How does a protein hold on to a surface that is part oil and part water-loving? The site in question mixed hydrophobic side chains with charged and polar ones, spread over helices and loops, so a binder had to cover the greasy parts without leaving polar groups stranded. The target was the HTH-type transcriptional activator mta from Pseudomonadota, or possibly one domain of it, and the binder was a nanobody. Every structure and outcome here came from prediction, with nothing measured at the bench.

The target sequence: MMAEWYVKDLSKITWVSVQTLHHYDRIDLLKPSVCLSNGYRIYSEKDLLRLQQIIALKFFGFELSQIKALLAGSAGAIEHFSVQAKLLEQKAMTRLDALKQMLRL

The starting nanobody: QVQLVESGGGLVQPGGSLRLSCAASGSISSISGMGWYRQAPGKQRELVAHISSDGSSRYADSVKGRFTISRDNAKNTVYLQMNSLKPEDTAVYYCNELIVFGGIVLILFSSSYSSWGQGTQVTVSS

Co-folded model of the target and the binder:
Amino acid sequence: MMAEWYVKDLSKITWVSVQTLHHYDRIDLLKPSVCLSNGYRIYSEKDLLRLQQIIALKFFGFELSQIKALLAGSAGAIEHFSVQAKLLEQKAMTRLDALKQMLRL
Amino acid sequence: QVQLVESGGGLVQPGGSLRLSCAASGSISSISGMGWYRQAPGKQRELVAHISSDGSSRYADSVKGRFTISRDNAKNTVYLQMNSLKPEDTAVYYCNELIVFGGIVLILFSSSYSSWGQGTQVTVSS
Repeated sequence: MMAEWYVKDLSKITWVSVQTLHHYDRIDLLKPSVCLSNGYRIYSEKDLLRLQQIIALKFFGFELSQIKALLAGSAGAIEHFSVQAKLLEQKAMTRLDALKQMLRL
Repeated sequence: QVQLVESGGGLVQPGGSLRLSCAASGSISSISGMGWYRQAPGKQRELVAHISSDGSSRYADSVKGRFTISRDNAKNTVYLQMNSLKPEDTAVYYCNELIVFGGIVLILFSSSYSSWGQGTQVTVSS
């Protein structure tokens, strides 16, 4: 059976704060699969996967609005993702080259 | 493909100790950490502790000061030393690979990497 989490349970397995999960809900980045009539949010395994995608894209330097567009699958968002990936690669190479030169001094 | 096998659980009295082992077959990525999770009856699985490749570790508030996670890279094995056990620690304990970004845990969920093993049962009762 598929696992389901209330927001506190999702926070306990991922260590993403409840405040962050509420923020992602407010900006429509990660909506719970079910919102009960009493206001409780229920997240599915699909929602956990999406949360992990959000965290990975944030790690690579994308802003939340960019992540929202990328996960919506628009063609412009995919092109933007490719440009950002190339930029991050170039920044990493530049930092590595600078470090190598400093160590040779 | 990495396979993880948990062992070392058992029945113990309150205040007792157990050491869990998580043996990995295959390579663990240099950026990956390892985590111990637990699932009590009727509750959802929760992250208890994790250790990164550089040896740094973090713990859930409910186990800080009582549990210690460690790794032996030569044996490709991660351990959870559990001291001062309480009845509320009763659960099935699982290990899994995870990635940690700035204190945020990323569980690699897929059919290949997020498959949970059978776990190891820990029962704390008088």

Numbering ran sequentially along each chain, without an antibody scheme. At the start, the nanobody's framework lay against target residues including Trp5, Lys12 and Ile13. Its CDR2 touched the target's Trp15, and its CDR3 reached Gln52, Ile55 and Phe59. Each candidate carried mutations in the nanobody and was compared with the parent, meaning the best design up to then.

We began with R58M, F101L and L106G. In the parent, Arg58 of CDR2 rested on the target's Trp15, while in CDR3 Phe101 covered target Ile55 and Phe59, and Leu106 touched Ile55. The candidate's predicted grip was looser than before. It had no reliable pose, so I can only suggest that it gave up too much packing at once.

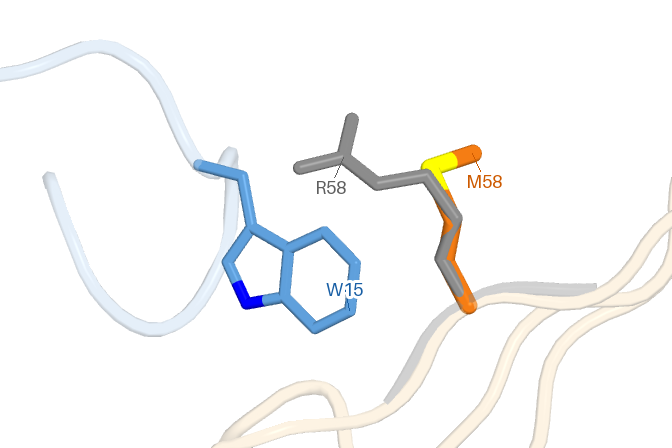
R58M near target Trp15, overlaid on the parent's pose, with the old side chain gray, the new one orange and target residues blue. Here and below, any dashes link polar atoms that lie close in one sampled model; only those that persist from model to model count as bonds in the text.

R58H, F101G and L106V changed the same residues, again those facing target Trp15, Ile55 and Phe59. Carrying them, the binder was predicted to bind far worse than the parent. No dependable pose emerged. Glycine has no side chain to cover a hydrophobic patch, which plausibly contributed, though no mutation was tested alone.

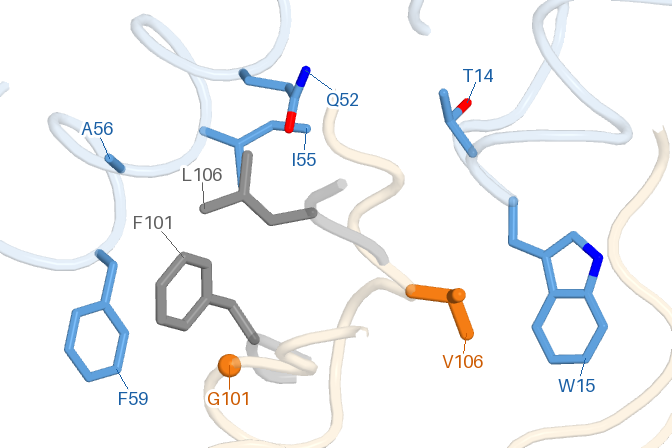
F101G and L106V overlaid on the parent's pose, near target Gln52, Ile55, Ala56 and Phe59.

Next came R58G with I107V. Arg58 lay on target Trp15, and Ile107 in CDR3 packed against target Ile13 and Gln52, its backbone hydrogen-bonding to the latter. Set against the parent, the candidate's computed binding was far inferior. The complex could not be placed with confidence, perhaps because both mutations removed contact surface.

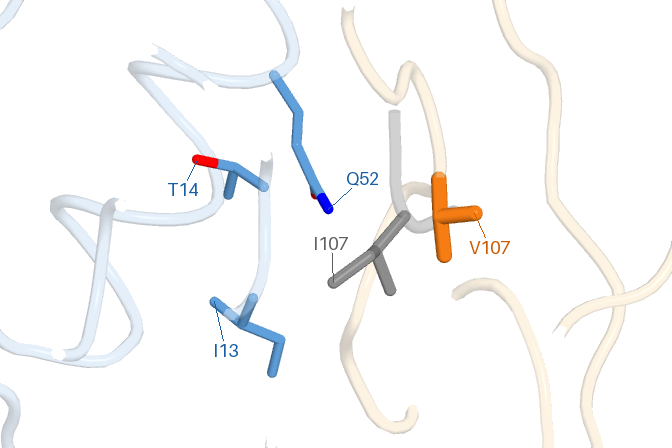
I107V beside target Ile13, Thr14 and Gln52.

I104G removed a CDR3 side chain that only grazed the target's Trp15, Val16 and Ile55. The modelled grip was far tighter than before. Gly104 made little contact itself, but the pose shifted. The binder's Tyr37 gained a hydrogen bond to the target's Ile13 backbone, Ile99 reached target Phe59, and Phe101 added target Lys58, while the binder's Leu47 left Ile13. Glycine probably gave the loop room or flexibility to settle. This candidate became the parent.

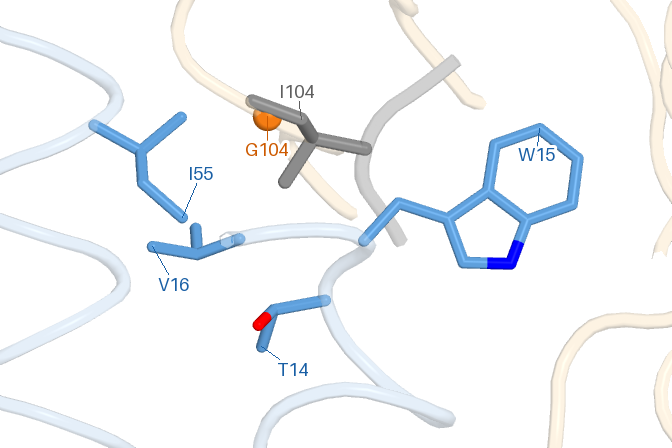
I104G among target Thr14, Trp15, Val16 and Ile55.

S112W put a large ring in CDR3 where serine had no lasting contact with the target. With it, the binder was expected to bind worse than the parent. Trp112 did pack on target Ile13 and Leu48, so the contacts did not explain the loss in this background.

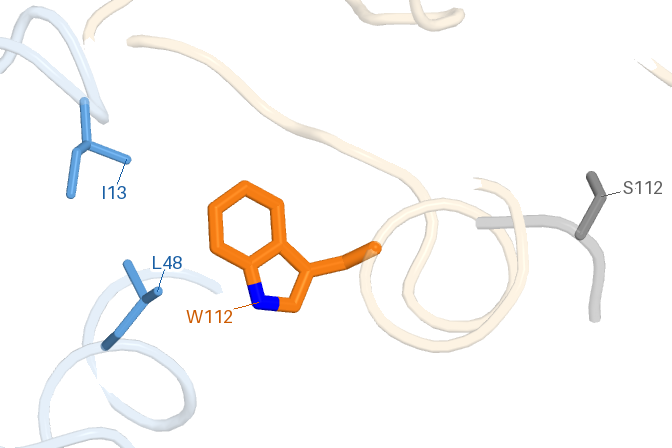
S112W near target Ile13 and Leu48, with the parent overlaid on the candidate's pose.

Then we had I31T and L108W. Ile31 in CDR1 touched target Phe59 and Thr94, and Leu108 in CDR3 leaned on target Arg95. Compared with the parent, predicted binding was inferior. Thr31 lost steady contact, while Trp108 packed on target Ile13 and bonded through its backbone to Gln52. The pose moved, undoing the contacts that the binder's Tyr37, Ile99 and Phe101 had gained with I104G, which may have been the cost.

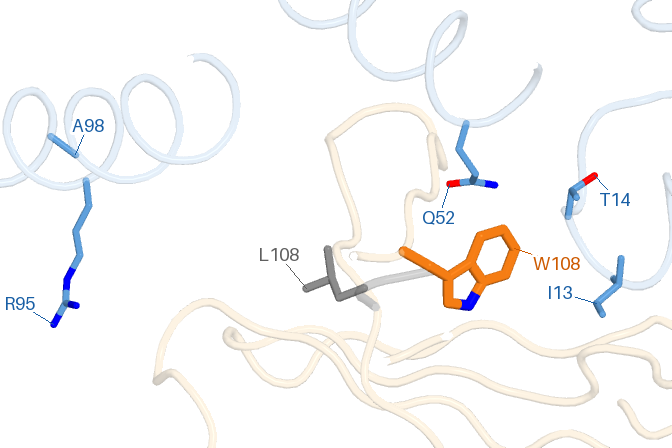
L108W with target Ile13, Gln52 and Arg95.

I99V, G104V and L106V placed valines along CDR3. Ile99 had touched target Phe59, Gly104 had skimmed the stretch from Thr14 to Val16 as well as Ile55, and Leu106 had met Ala56 and Met102. The computed grip was looser than before. Val99 lost contact, Val104 packed on target Val16 and Ile55, and Val106 on Gln52 and Ile55. The pose shifted and the binder's Tyr37 lost its hydrogen bond. Restoring a branched side chain at 104 was one plausible cause.

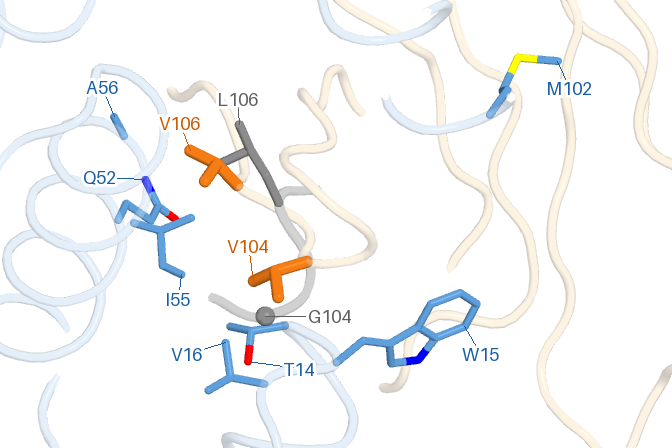
L106V and G104V near target Val16, Gln52, Ile55 and Ala56.

G103I and L108E altered a CDR3 glycine that brushed target Val16, Ile55 and Lys58, and the leucine on target Arg95. Carrying both, the binder was predicted to bind far worse. You might have hoped for a salt bridge to that arginine, but there was no trustworthy pose to inspect. Isoleucine may have crowded the loop, or glutamate may have been a poor substitute for hydrophobic packing.

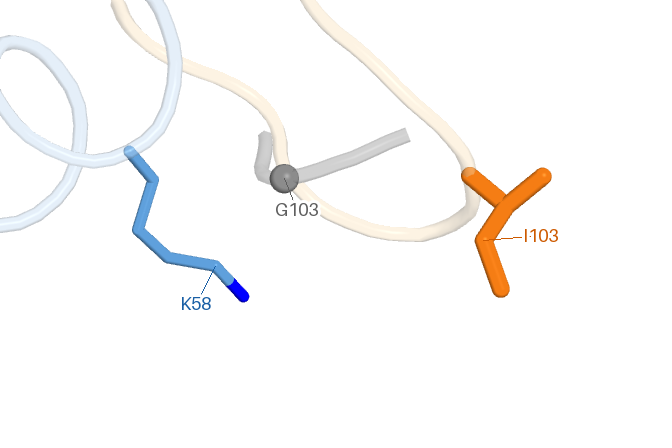
G103I near target Lys58, overlaid on the parent's pose.

F101Y added just a hydroxyl to the ring lying on target Ile55, Lys58 and Phe59. Against the parent, its modelled binding was inferior. Tyr101 kept its packing on Ile55 and Phe59 and hydrogen-bonded to their backbone, but left Lys58. A hydroxyl must shed water to enter an interface, and the new bonds may not have repaid that cost.

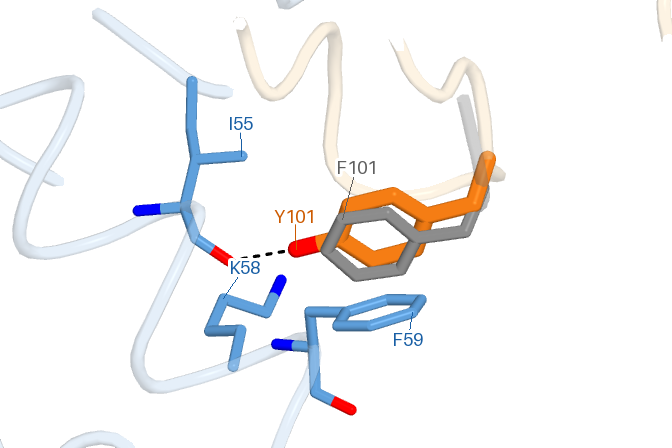
F101Y against target Ile55, Lys58 and Phe59.

I107N and Y113E made CDR3 more polar. Ile107 had packing and a backbone hydrogen bond with target Gln52, whereas Tyr113 had no stable contact. The predicted grip was tighter than before. Neither new residue touched the target steadily, the pose shifted, and the binder's Tyr37 lost its bond to the target's Ile13 backbone. The contacts offered no explanation, and neither mutation could take the credit alone. Both went forward in the new parent.

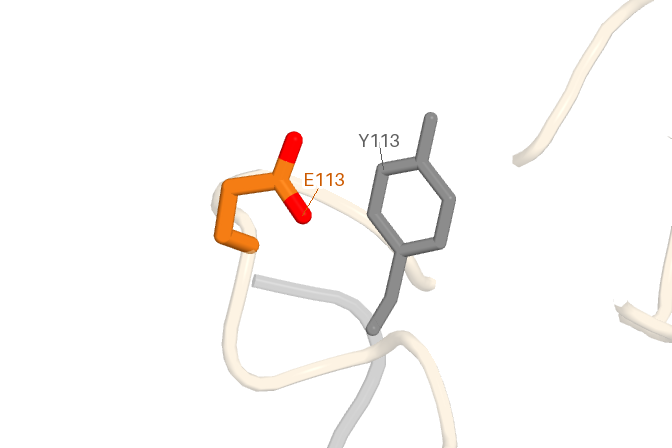
Y113E with the parent overlaid on the candidate's pose, and no target residue close enough to draw.

F101W enlarged the ring that sat on target Ile55, Lys58 and Phe59. Carrying it, the binder was computed to bind far worse than the parent. Trp101 touched the same residues, while the binder's Leu106 gained target Ile55 and Tyr37 lost target Ile13. Taken with the tyrosine result, this suggested little tolerance for anything larger than phenylalanine.

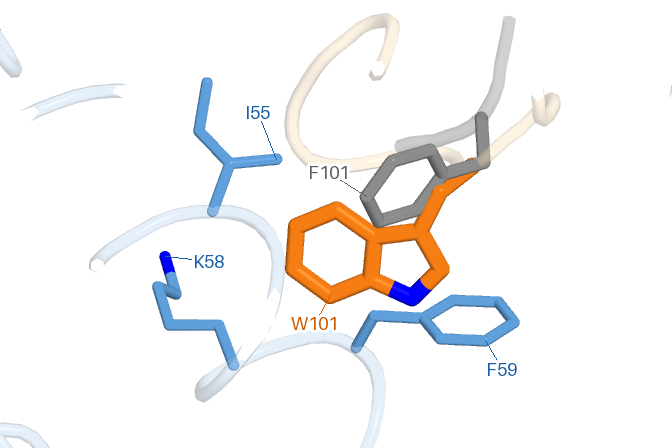
F101W against target Ile55, Lys58 and Phe59.

R58P, F101I and G103V changed the arginine on target Trp15, the phenylalanine on target Ile55, Lys58 and Phe59, and the glycine just beside them. Set against the parent, predicted binding was far inferior, and the pose was uncertain. Proline constrains the backbone, and valine and isoleucine branch close to it, so any of them might have disturbed a loop.

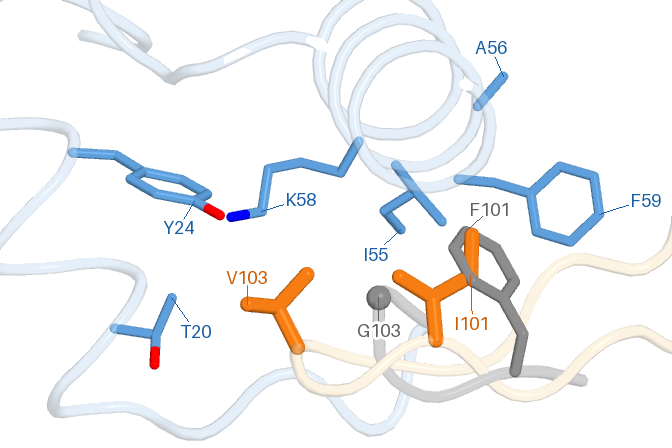
F101I and G103V near target Ile55, Ala56, Lys58 and Phe59.

L106E put a charge where leucine now packed on target Ala56 and Phe59. The expected grip was far looser than before, with no credible pose. Here the mutation stood alone, and the likely reason was simple: a carboxylate pays heavily for leaving water, and those nonpolar partners offered nothing in return.

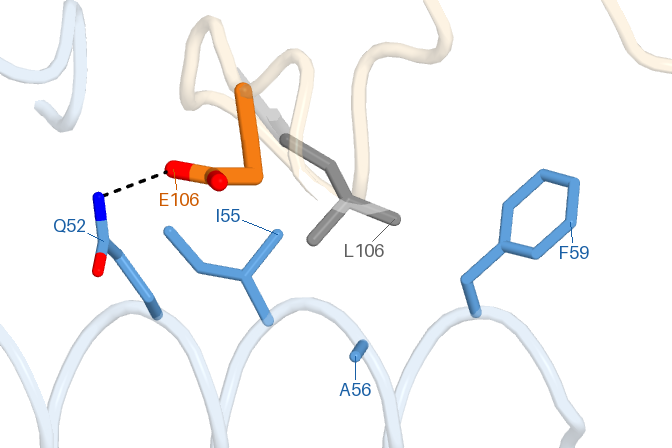
L106E near target Gln52, Ile55, Ala56 and Phe59.

Now consider F101L, L106V and S112W together. Phe101 covered target Ile55, Lys58 and Phe59, Leu106 lay on Ala56 and Phe59, and Ser112 had no steady partner. With these mutations, the binder was predicted to bind better than the parent. Leu101 retained Ile55 and Phe59, and Val106 moved onto Ile55. Trp112 spread across target Ala3, Trp5, Ile13, Glu45 and Leu48, with a backbone hydrogen bond to Glu45. The binder's Asn107 gained a bond to target Gln52, though Tyr37 and Ile99 lost their packing.

Notice that each of these mutations had appeared in a candidate predicted to be weaker. Perhaps the remodelled loop now let tryptophan seat more fully, but the gain belonged to the combination, which became the parent.

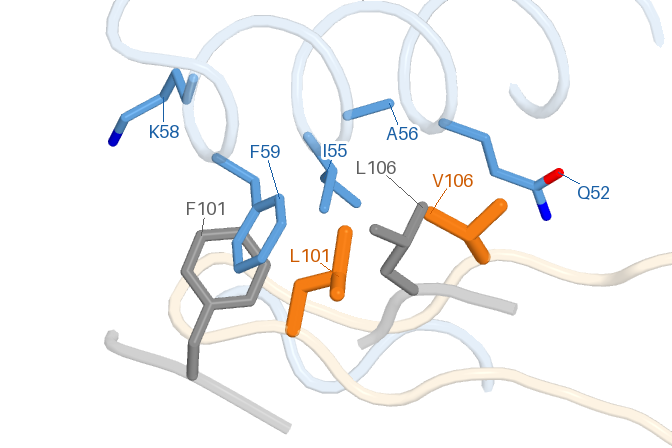
F101L and L106V near target Ile55, Ala56, Lys58 and Phe59.

G103L, V105W and E113Q all fell in CDR3. Gly103 lightly touched target Val16 and Ile55. Val105 packed on target Thr14 and Trp15 and paired backbones with Thr14. Glu113 now lay on target Met2 and Ala3, bonding to the Ala3 backbone near Glu45. Beside the parent, computed binding was far inferior. Without a reliable pose, I can only suspect that the added bulk at 103 or 105 disrupted the loop's close approach.

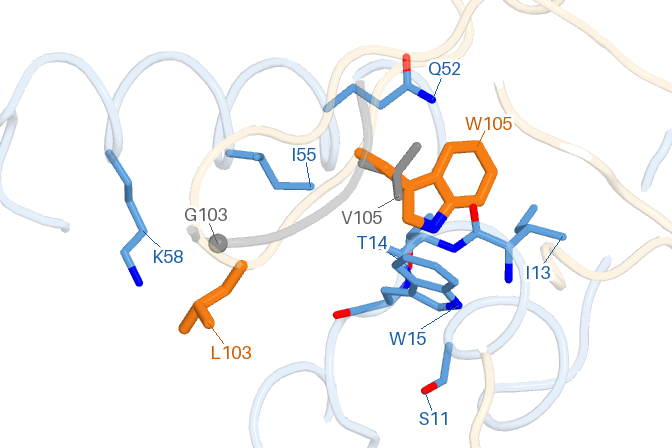
V105W and G103L overlaid on the parent's pose, near target Thr14, Trp15 and Ile55.

R58A and G104F trimmed the arginine on target Trp15 and enlarged the glycine skirting target Thr14, Trp15, Val16 and Ile55. The modelled grip was far looser than before, and no pose was convincing. That fitted a need for space at 104, although losing the arginine could also have mattered.

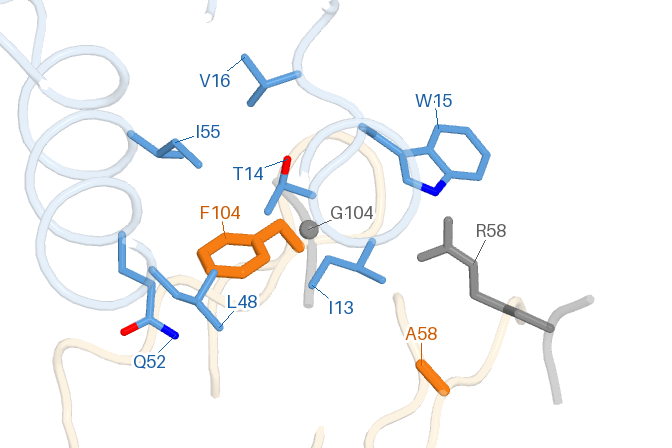
G104F and R58A near target Thr14, Trp15, Val16 and Ile55.

E113W replaced the glutamate that touched target Met2 and Ala3, bonded to the Ala3 backbone, and sat close to the like charge of target Glu45. Carrying it, the binder was predicted to bind far worse. Trp113 kept only packing on Ala3. The binder's Trp112 lost target Trp5 and its bond to Glu45, and Asn107 lost its bond to Gln52. Relieving the repulsion apparently mattered less than preserving this network.

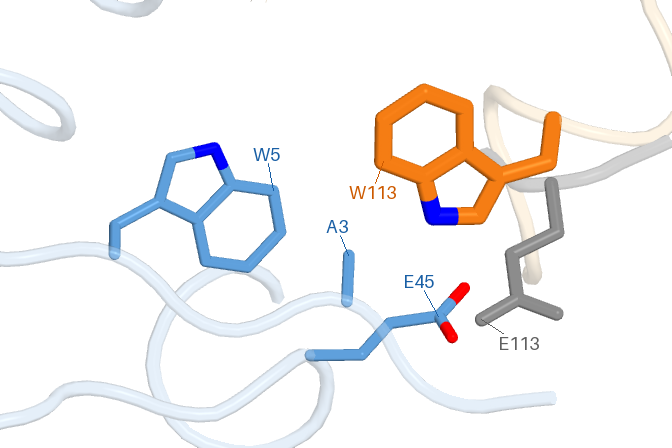
E113W near target Ala3, Trp5 and Glu45, with the parent overlaid on the candidate's pose.

The best design overall therefore carried F101L, I104G, L106V, I107N, S112W and Y113E. Its interface was modelled with confidence, and it was predicted to bind far better than the starting nanobody.

Its sequence: QVQLVESGGGLVQPGGSLRLSCAASGSISSISGMGWYRQAPGKQRELVAHISSDGSSRYADSVKGRFTISRDNAKNTVYLQMNSLKPEDTAVYYCNELIVLGGGVVNLFSSWESSWGQGTQVTVSS

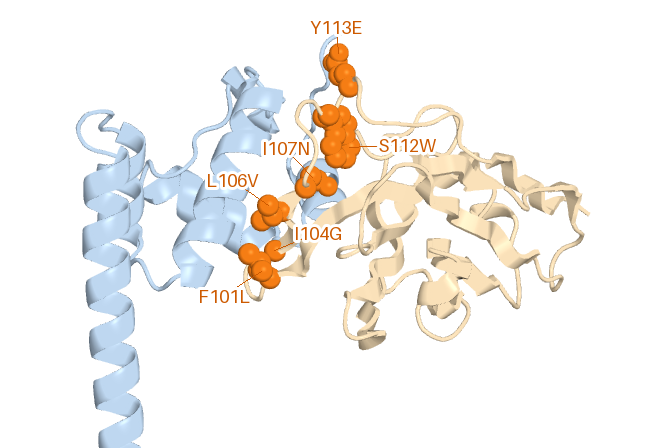
The final complex, with the target pale blue, the binder pale orange and the side chains that differ from the start as orange spheres.

So what did this target want? The predictions favored moderate hydrophobic side chains over its Ile55 and Phe59, with leucine at binder position 101 and valine at 106 in the best combination. Its Trp15 was surrounded by the binder's Leu47, His50, Arg58, Val100 and Val105, while Leu47 and Val105 paired backbones with target Lys12 and Thr14. The framework's Gln44 and Glu46 added contacts with target residues from Glu4 to Lys12. In the remodelled CDR3, the predictions favored tryptophan at 112 against target Trp5, Ile13 and Leu48, with polar partners at 107 for Gln52 and at 113 for the Ala3 backbone.

They also favored glycine at binder position 104, and argued against larger rings at 101, a negative charge at 106 and tryptophan at 113. Keeping Arg58 and Gly103 looked prudent, since every candidate that replaced either fared worse, though always alongside other mutations. Above all, the predictions favored a loop that fitted as a whole, and extra contacts alone were no guarantee of that.